Interviewer: How does a binder hold on to exposed beta strands, where glycines, threonines and a few hydrophobic side chains lie among charged ones? That is the problem posed by a lipocalin-like domain-containing protein from Flavobacteriaceae.

The target sequence is MILCASCSNDEGGGDIDSSIVGRWSGTYSGDDRGIWTVTVSSSGSVSGTATSSFTQDSAPINGRVTNNGQLSATLGNSEDREFVGQLEENNEAMGTWIDTRRGQDGTWFGTKI

The starting binder, a nanobody, is QLQLVESGGGLVQAGGSLRLSCTASGSILAAGWFRQGPGKEREFVASIIWRSGSTYYADSVKGRFTISRDNAKNTLYLQMNSLKSEDTAVYYCAALLRDSSGNLRPHWGKGTRVTVSS

In silico complex, binder last:
């Protein structure tokens, strides 16, 4: 009788490298600007916030990261706002954001905290 | 394979100017400059969105540094004016490049040293 707990683990990014798991923060810029912070779980789930320096409004960031650090997330509750890029094992991160409804875009950069 | 090649670093007197260049071998979506001074952590300097041309700057360099691009040469520039001793650092080019498979990959240059003497 052998229990395979690791085999029954949810594979939703269950092999996320420990160098990617944790807290990341940085800035975003472009047609809007501000700060962002996310937490990456060991399963690859991503949650956090982006706060506009212009409006002081915050939007949630929710998404996933793949085993090789590719981030795919949304801002707020709308599919129209994307936050995508790459988290690297050297603690560097960068990407782009797009708001297709408003025709806006920009960049984001950050580091692991 | 994708590459970033930096040039333009050197020794310059305070108040002087220097221009850094960074040429990419792939499709650029976003790019920027970072620097690491002696005993300091690497910090953001400037960034640009390739498609729109929108730019952003750290407060410490606003009004003195200008990031720009040349689409035809696939080259990123940093014009640094009114240099101060605190600008002494290794400057790194960074870019989000699209490879032939369509995957986005961050790339970093090896860095180019800028020394501002008083």
């Amino acid at each position: 009788m052998i229990l395979c707990a690791s085999c029954s683990n949810d594979e939703g990014g269950g092999d996320i490298d420990s160098s990617i798991v944790g807290r990341w923060s940085g800035t975003y810029s472009g047609d809007d600007r501000g700060i962002w912070t996310v937490t990456v779980s060991s399963s690859g789930s991503v949650s956090g916030t982006a706060t506009s320096s212009f409006t002081q409004d915050s939007a949630p960031i929710n998404g996933r990261v793949t085993n090789n650090g590719q981030l795919s997330a949304t801002l707020g509750n709308s599919e129209d706002r994307e936050f995508v890029g790459q988290l690297e094992e050297n603690n560097e991160a960068m990407g782009t954001w797009i708001d297709t409804r408003r025709g806006q875009d920009g960049t984001w950069f950050g580091t692991k905290i | 394979q994708l590459q970033l090649v930096e040039s333009g670093g050197g020794l310059v007197q305070a108040g002087g100017s220097l221009r850094l260049s960074c040429t990419a071998s792939g499709s650029i979506l976003a790019a920027g400059w970072f620097r690491q001074g002696p005993g300091k952590e690497r910090e953001f300097v400037a960034s640009i969105i390739w498609r729109s041309g929108s730019t952003y700057y750290a407060d410490s360099v606003k009004g003195r540094f200008t990031i720009s691009r040349d689409n035809a040469k696939n080259t990123l520039y940093l014009q640094m004016n009114s240099l101060k001793s605190e600008d002494t650092a290794v400057y790194y080019c960074a870019a989000l490049l699209r490879d032939s498979s369509g995957n986005l990959r961050p790339h970093w240059g090896k860095g180019t040293r800028v020394t501002v003497s008083s």

Designer: Every structure and outcome here is a computational prediction, with no binding measurements behind it. Numbering runs sequentially along each chain, without an antibody scheme. Each variant is compared with the working design, the best so far.

Interviewer: What does p.Ala30Val do to target engagement?

Designer: It is predicted to strengthen it. In the binder's first variable loop, CDR1, alanine only grazes target Thr96 and Thr107. Valine rests against that Thr107, its extra methyl groups probably filling a gap. The edit is kept.

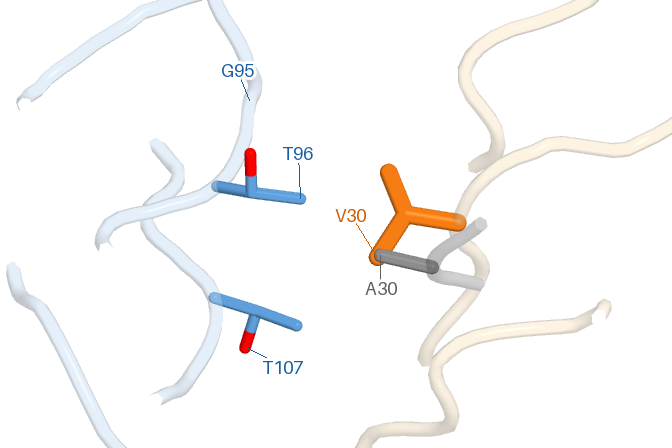
The p.Ala30Val site, with the old side chain gray, the new one orange, and target Gly95, Thr96 and Thr107 blue. The close-ups each come from a single predicted structure, whose polar contacts are dashed; the description keeps to bonds found in a majority of the models.

Interviewer: What's the verdict on p.Leu29Tyr/p.Arg51Ser?

Designer: Favorable: stronger predicted binding, and both edits stay. Tyrosine reaches target Thr96, whereas leucine has no lasting contact. Binder Arg51, in CDR2, pairs with target Asp105 at the start but has already lost that partner, and serine finds none. The ring may explain the gain, though neither edit is isolated.

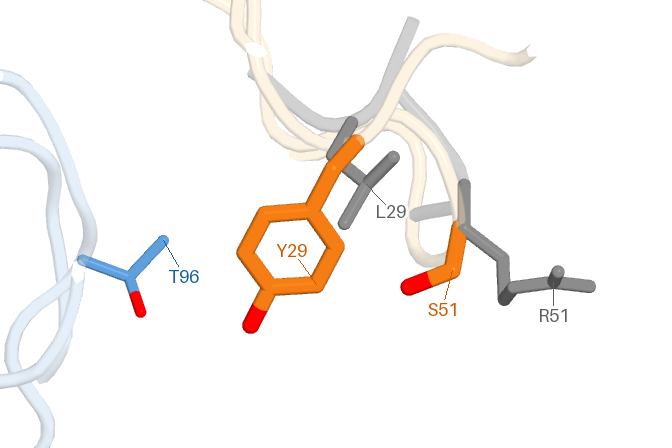
The edits p.Leu29Tyr/p.Arg51Ser with target Thr96.

Interviewer: Would p.Ala31Val/p.Ser47Val strengthen the grip?

Designer: No, the modelled grip is far weaker, with no reliable placement of the binder. Binder Ser47 hydrogen-bonds to target Thr107 and lies against Phe109, which binder Ala31 skims. Valines remove that hydroxyl and add bulk, and either change could hurt.

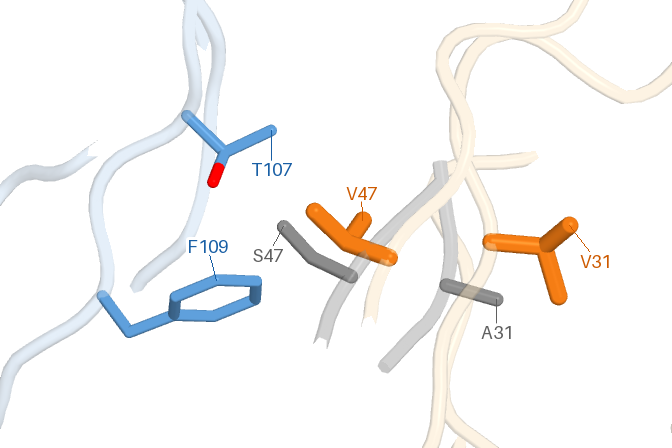
The edits p.Ala31Val/p.Ser47Val with target Thr107 and Phe109.

Interviewer: Is p.Tyr56Glu/p.Leu96Tyr/p.Pro106Glu enhancing, neutral or detrimental for affinity?

Designer: Strongly detrimental, as computed, and no convincing complex forms. Binder Tyr56 covers target Gly30, Gly106 and Thr107 and hydrogen-bonds to Asp105. In the binder's CDR3, Leu96 and Pro106 both meet target Met94. Putting charges at two packing positions is plausibly costly.

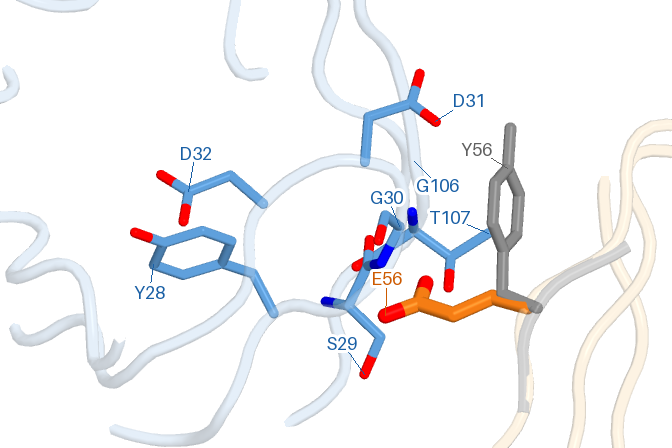
The edit p.Tyr56Glu, laid onto the earlier pose, near target Gly30, Gly106 and Thr107.

Interviewer: What do you predict for p.Leu104Ser/p.Pro106Arg?

Designer: Probably much weaker engagement. The leucine only brushes target Gln86, while the proline nestles against target Gln86, Glu88 and Met94. Arginine may fit that spot poorly, but the variant's position is too uncertain to tell.

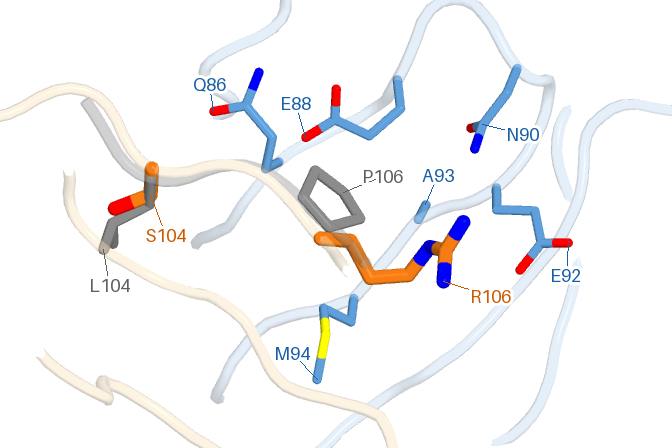
The edits p.Leu104Ser/p.Pro106Arg near target Gln86, Glu88 and Met94.

Interviewer: And the verdict on p.Leu96Ile/p.Arg105Ala/p.His107Ala?

Designer: Unfavorable: far weaker predicted binding, without a dependable pose. Alanine cannot replace the arginine's salt bridge to target Glu88. The leucine and, faintly, the histidine touch target Met94, so those edits may also contribute.

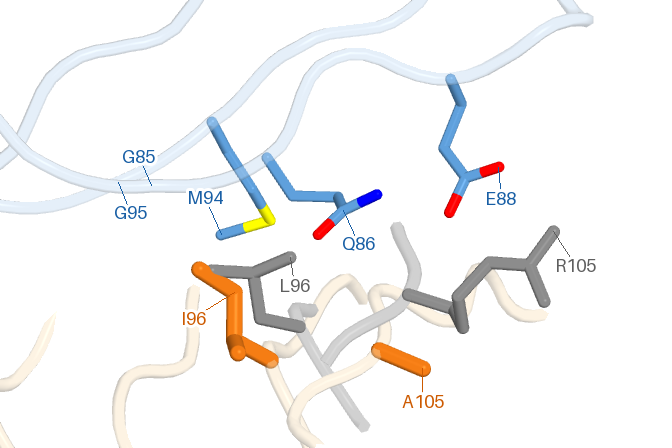
The edits p.Leu96Ile/p.Arg105Ala near target Glu88 and Met94.

Interviewer: Would p.Ile49Ser/p.Tyr56Gln/p.Leu96Val tighten the hold?

Designer: No, it is expected to loosen greatly, and the new contacts are unresolved. The isoleucine sits on target Thr96, the tyrosine over the target's glycines and the leucine on target Met94. Shrinking all three probably sacrifices too much packing.

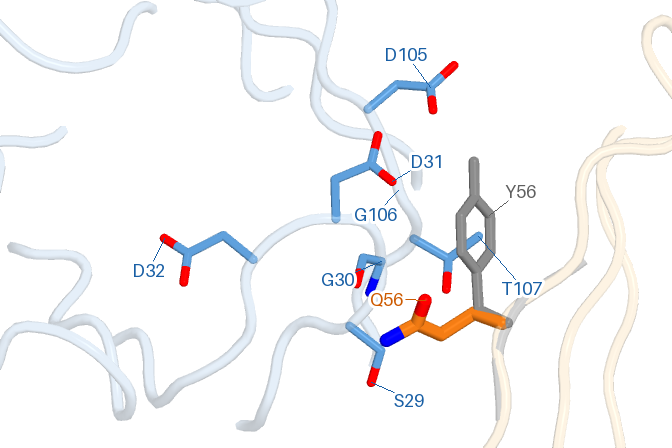
The edit p.Tyr56Gln, overlaid on the earlier pose, near target Gly30, Asp105 and Gly106.

Interviewer: How would you classify p.Tyr29Leu/p.Tyr56Gln/p.Pro106Glu?

Designer: Severely detrimental in the prediction, which yields no trustworthy arrangement. Two contacting rings disappear, and the new glutamate could be repelled by target Glu88.

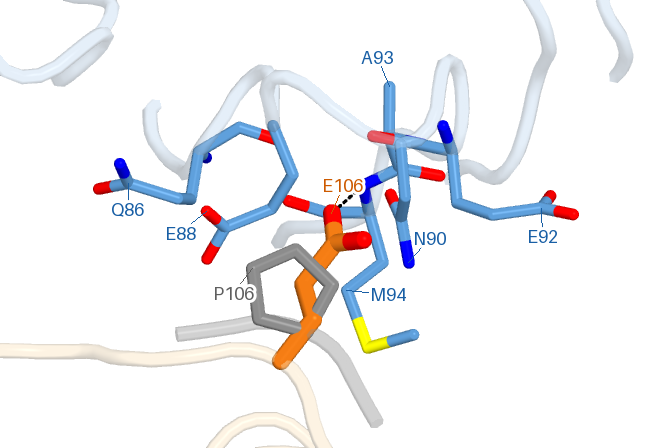
The edit p.Pro106Glu near target Glu88, Glu92 and Met94.

Interviewer: What follows from p.Tyr29Ser/p.Leu96Trp?

Designer: Much weaker predicted engagement, with the binder's placement unclear. Serine gives up the ring on target Thr96, and tryptophan may be too large for leucine's place against target Met94.

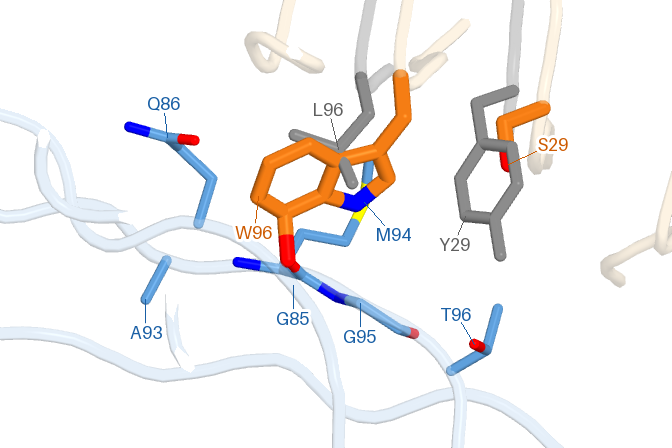
The edits p.Tyr29Ser/p.Leu96Trp near target Met94 and Thr96.

Interviewer: What's the verdict on p.Val30Thr/p.Ser47Asn/p.Ala95Tyr?

Designer: Unfavorable: computed binding falls sharply, leaving no credible pose. The valine and serine both contact target Thr107, and the alanine lies at the edge of target Met94. Added polarity or crowding could be responsible.

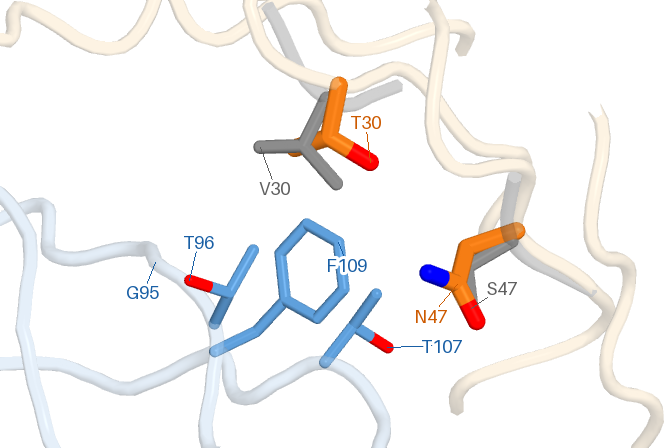
The edits p.Val30Thr/p.Ser47Asn, laid onto the earlier pose, near target Thr96, Thr107 and Phe109.

Interviewer: Would p.Arg105Asn alone strengthen the grip?

Designer: No, the predicted grip is much weaker. Arginine lies along target Glu88 and forms a salt bridge with it, whereas the shorter, neutral asparagine scarcely reaches target Gln86 and Glu88. This suggests that reach and positive charge matter here.

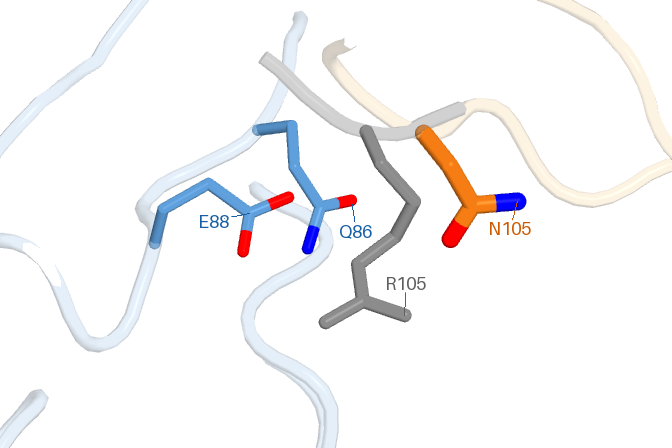
The edit p.Arg105Asn with target Gln86 and Glu88.

Interviewer: How do you classify p.Pro106Ile?

Designer: Enhancing for predicted affinity, so it joins the working design. Isoleucine keeps proline's contacts and adds target Glu92 and Ala93. Its backbone also hydrogen-bonds to target Glu88, plausibly through the amide hydrogen that proline lacks. Elsewhere, binder Tyr29 gains a hydrogen bond to target Thr96 and binder Phe44 meets target Phe109, while binder Trp108 loses its bond to target Glu92 and its contact with Met94.

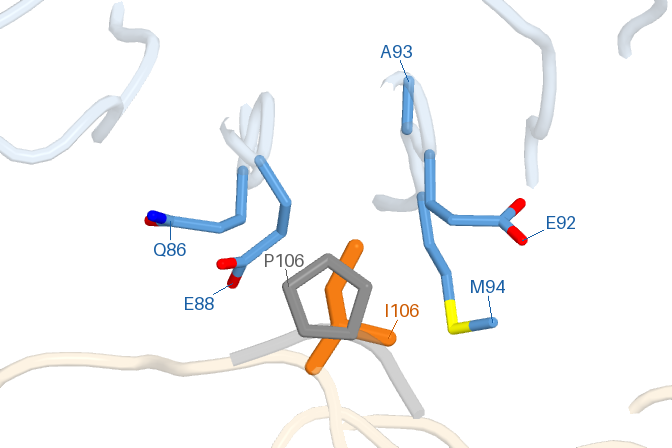
The edit p.Pro106Ile among target Gln86, Glu88, Glu92, Ala93 and Met94.

Interviewer: What do you expect from p.Thr55Ala/p.Ala95Ile/p.Leu97Ile?

Designer: Stronger modelled engagement, and all three carry forward. Their own contacts don't explain it: binder positions 55 and 97 have no steady partner, and 95 still only grazes target Met94. CDR3 may settle differently, since binder Leu104 gains contact with target Gln70 and a backbone hydrogen bond to Gln86.

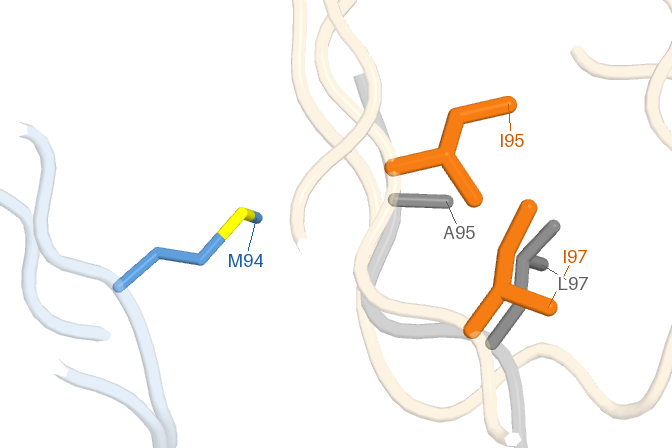
The edits p.Ala95Ile/p.Leu97Ile with target Met94.

Interviewer: What's the verdict on p.Ser47Glu?

Designer: Unfavorable: far weaker predicted binding. Glutamate retains the hydrogen bond to target Thr107 but loses serine's contact with target Phe109. The bond alone is apparently insufficient, and a small, uncharged side chain probably fits better.

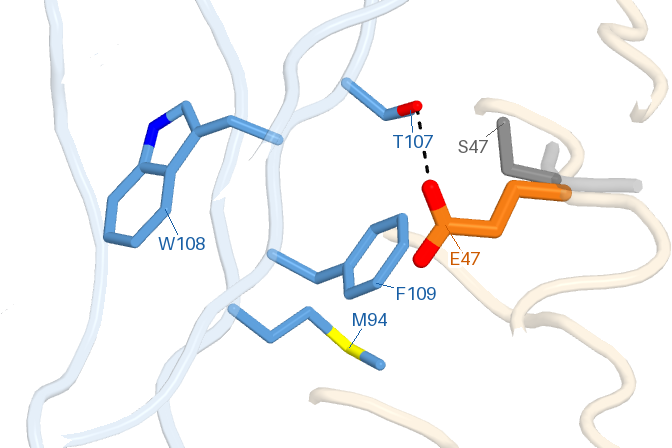
The edit p.Ser47Glu near target Thr107 and Phe109.

Interviewer: Would p.Ile106His improve the hold?

Designer: No, the computed hold weakens greatly. Histidine keeps the backbone bond to target Glu88 and even adds a hydrogen bond to the backbone of target Met94. However, it loses target Glu92, and binder Val30, Leu96 and Leu104 each lose a contact. A flat, polar ring may disturb the surrounding fit.

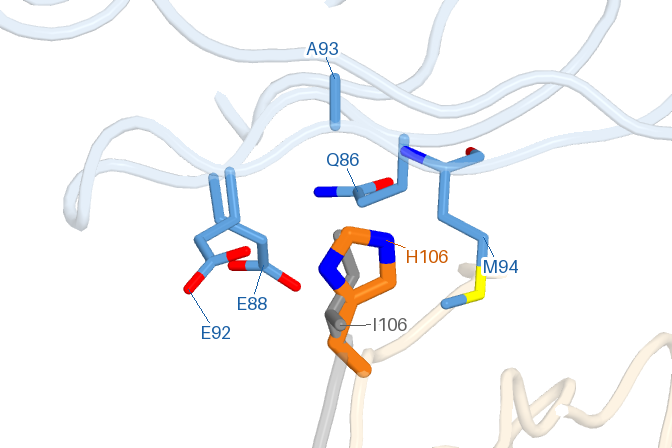
The edit p.Ile106His near target Glu88, Glu92 and Met94.

Interviewer: Enhancing, neutral or detrimental: p.Ser47Val/p.Ile106Val?

Designer: Strongly detrimental, as modelled, with no settled pose. The hydroxyl that bonds to target Thr107 goes, and the isoleucine on target Met94 is shortened. Both variants with valine at binder position 47 fare badly, though neither isolates it.

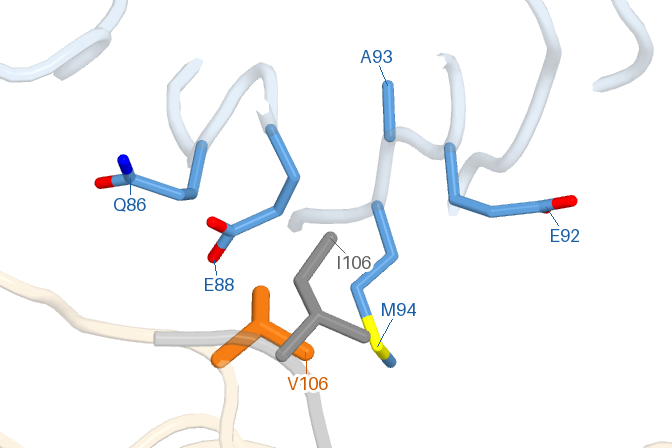
The edit p.Ile106Val near target Glu88, Ala93 and Met94.

Interviewer: What does p.Ser54Ile do to engagement?

Designer: It is predicted to weaken it. This CDR2 serine lightly touches target Asp105, while isoleucine has no lasting partner. Binder Ile49 also loses that aspartate, and binder Val30 loses target Thr96. A bulky hydrophobic group may suit this acidic edge poorly.

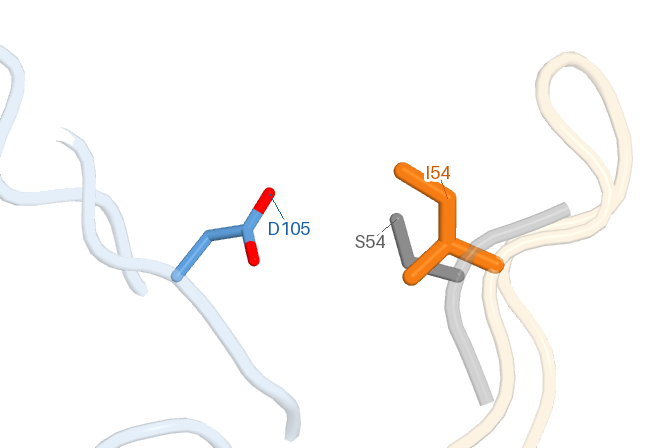
The edit p.Ser54Ile with target Asp105.

Interviewer: Your verdict on p.Val30Asn?

Designer: Unfavorable: weaker expected binding. Valine spans target Gly95, Thr96 and Thr107. Asparagine hydrogen-bonds to that glycine's backbone but lies against only target Thr96, and the new bond seemingly cannot repay the lost packing.

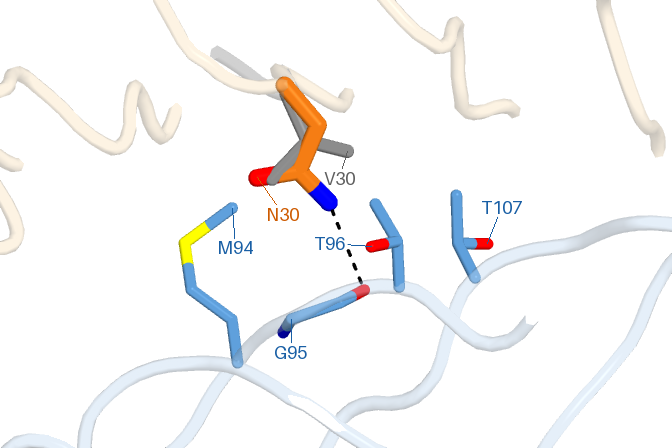
The edit p.Val30Asn near target Gly95, Thr96 and Thr107.

Interviewer: Would p.Tyr56Thr/p.Asn103Glu/p.Leu104Trp strengthen the grip?

Designer: No, predicted binding stays roughly level, and the edits are not kept. Threonine covers target Ser29 and Gly30 but loses tyrosine's hydrogen bond to target Asp105, which now bonds to binder Ser54. Glutamate preserves asparagine's bond to target Asn68. Tryptophan adds target Gly85 but loses the backbone bond to Gln86. Gains and losses may cancel.

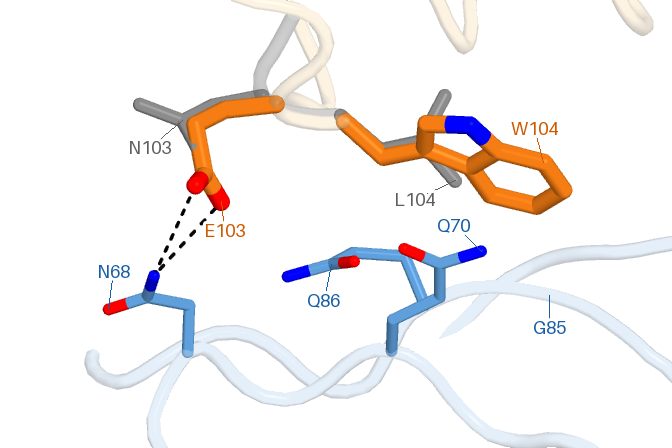
The edits p.Asn103Glu/p.Leu104Trp with target Asn68, Gln70, Gly85 and Gln86.

Interviewer: Which design is best overall?

Designer: The one carrying p.Leu29Tyr/p.Ala30Val/p.Arg51Ser/p.Thr55Ala/p.Ala95Ile/p.Leu97Ile/p.Pro106Ile. It is predicted to be far better than the start, with a confidently modelled interface.

Its sequence is QLQLVESGGGLVQAGGSLRLSCTASGSIYVAGWFRQGPGKEREFVASIIWSSGSAYYADSVKGRFTISRDNAKNTLYLQMNSLKSEDTAVYYCAILIRDSSGNLRIHWGKGTRVTVSS

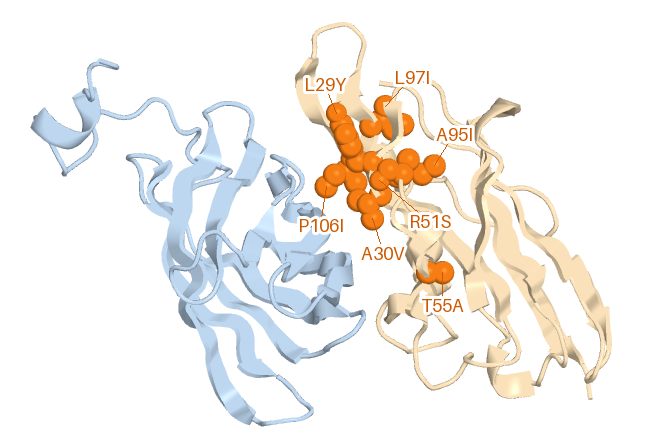
The final complex, with the target pale blue, the binder pale orange and side chains that differ from the start as orange spheres.

Interviewer: So what does this target want from a binder?

Designer: The predictions favor close hydrophobic packing across the strands: binder Val30 on target Gly95, Thr96 and Thr107, binder Leu96 and Ile106 around target Met94, and binder Phe34 and Phe44 on target Phe109. They also favor a small hydroxyl side chain at binder position 47 for target Thr107, and arginine at binder position 105 for target Glu88 and Glu89. Binder Tyr56 covers the target's glycines, though threonine is tolerated there in one combination.

They disfavor removing the charge of binder Arg105, putting a long acidic side chain in place of binder Ser47, or making binder Ser54 bulky and hydrophobic. At binder positions 30 and 106, they argue against trading branched nonpolar side chains for polar ones, even when that buys an extra hydrogen bond.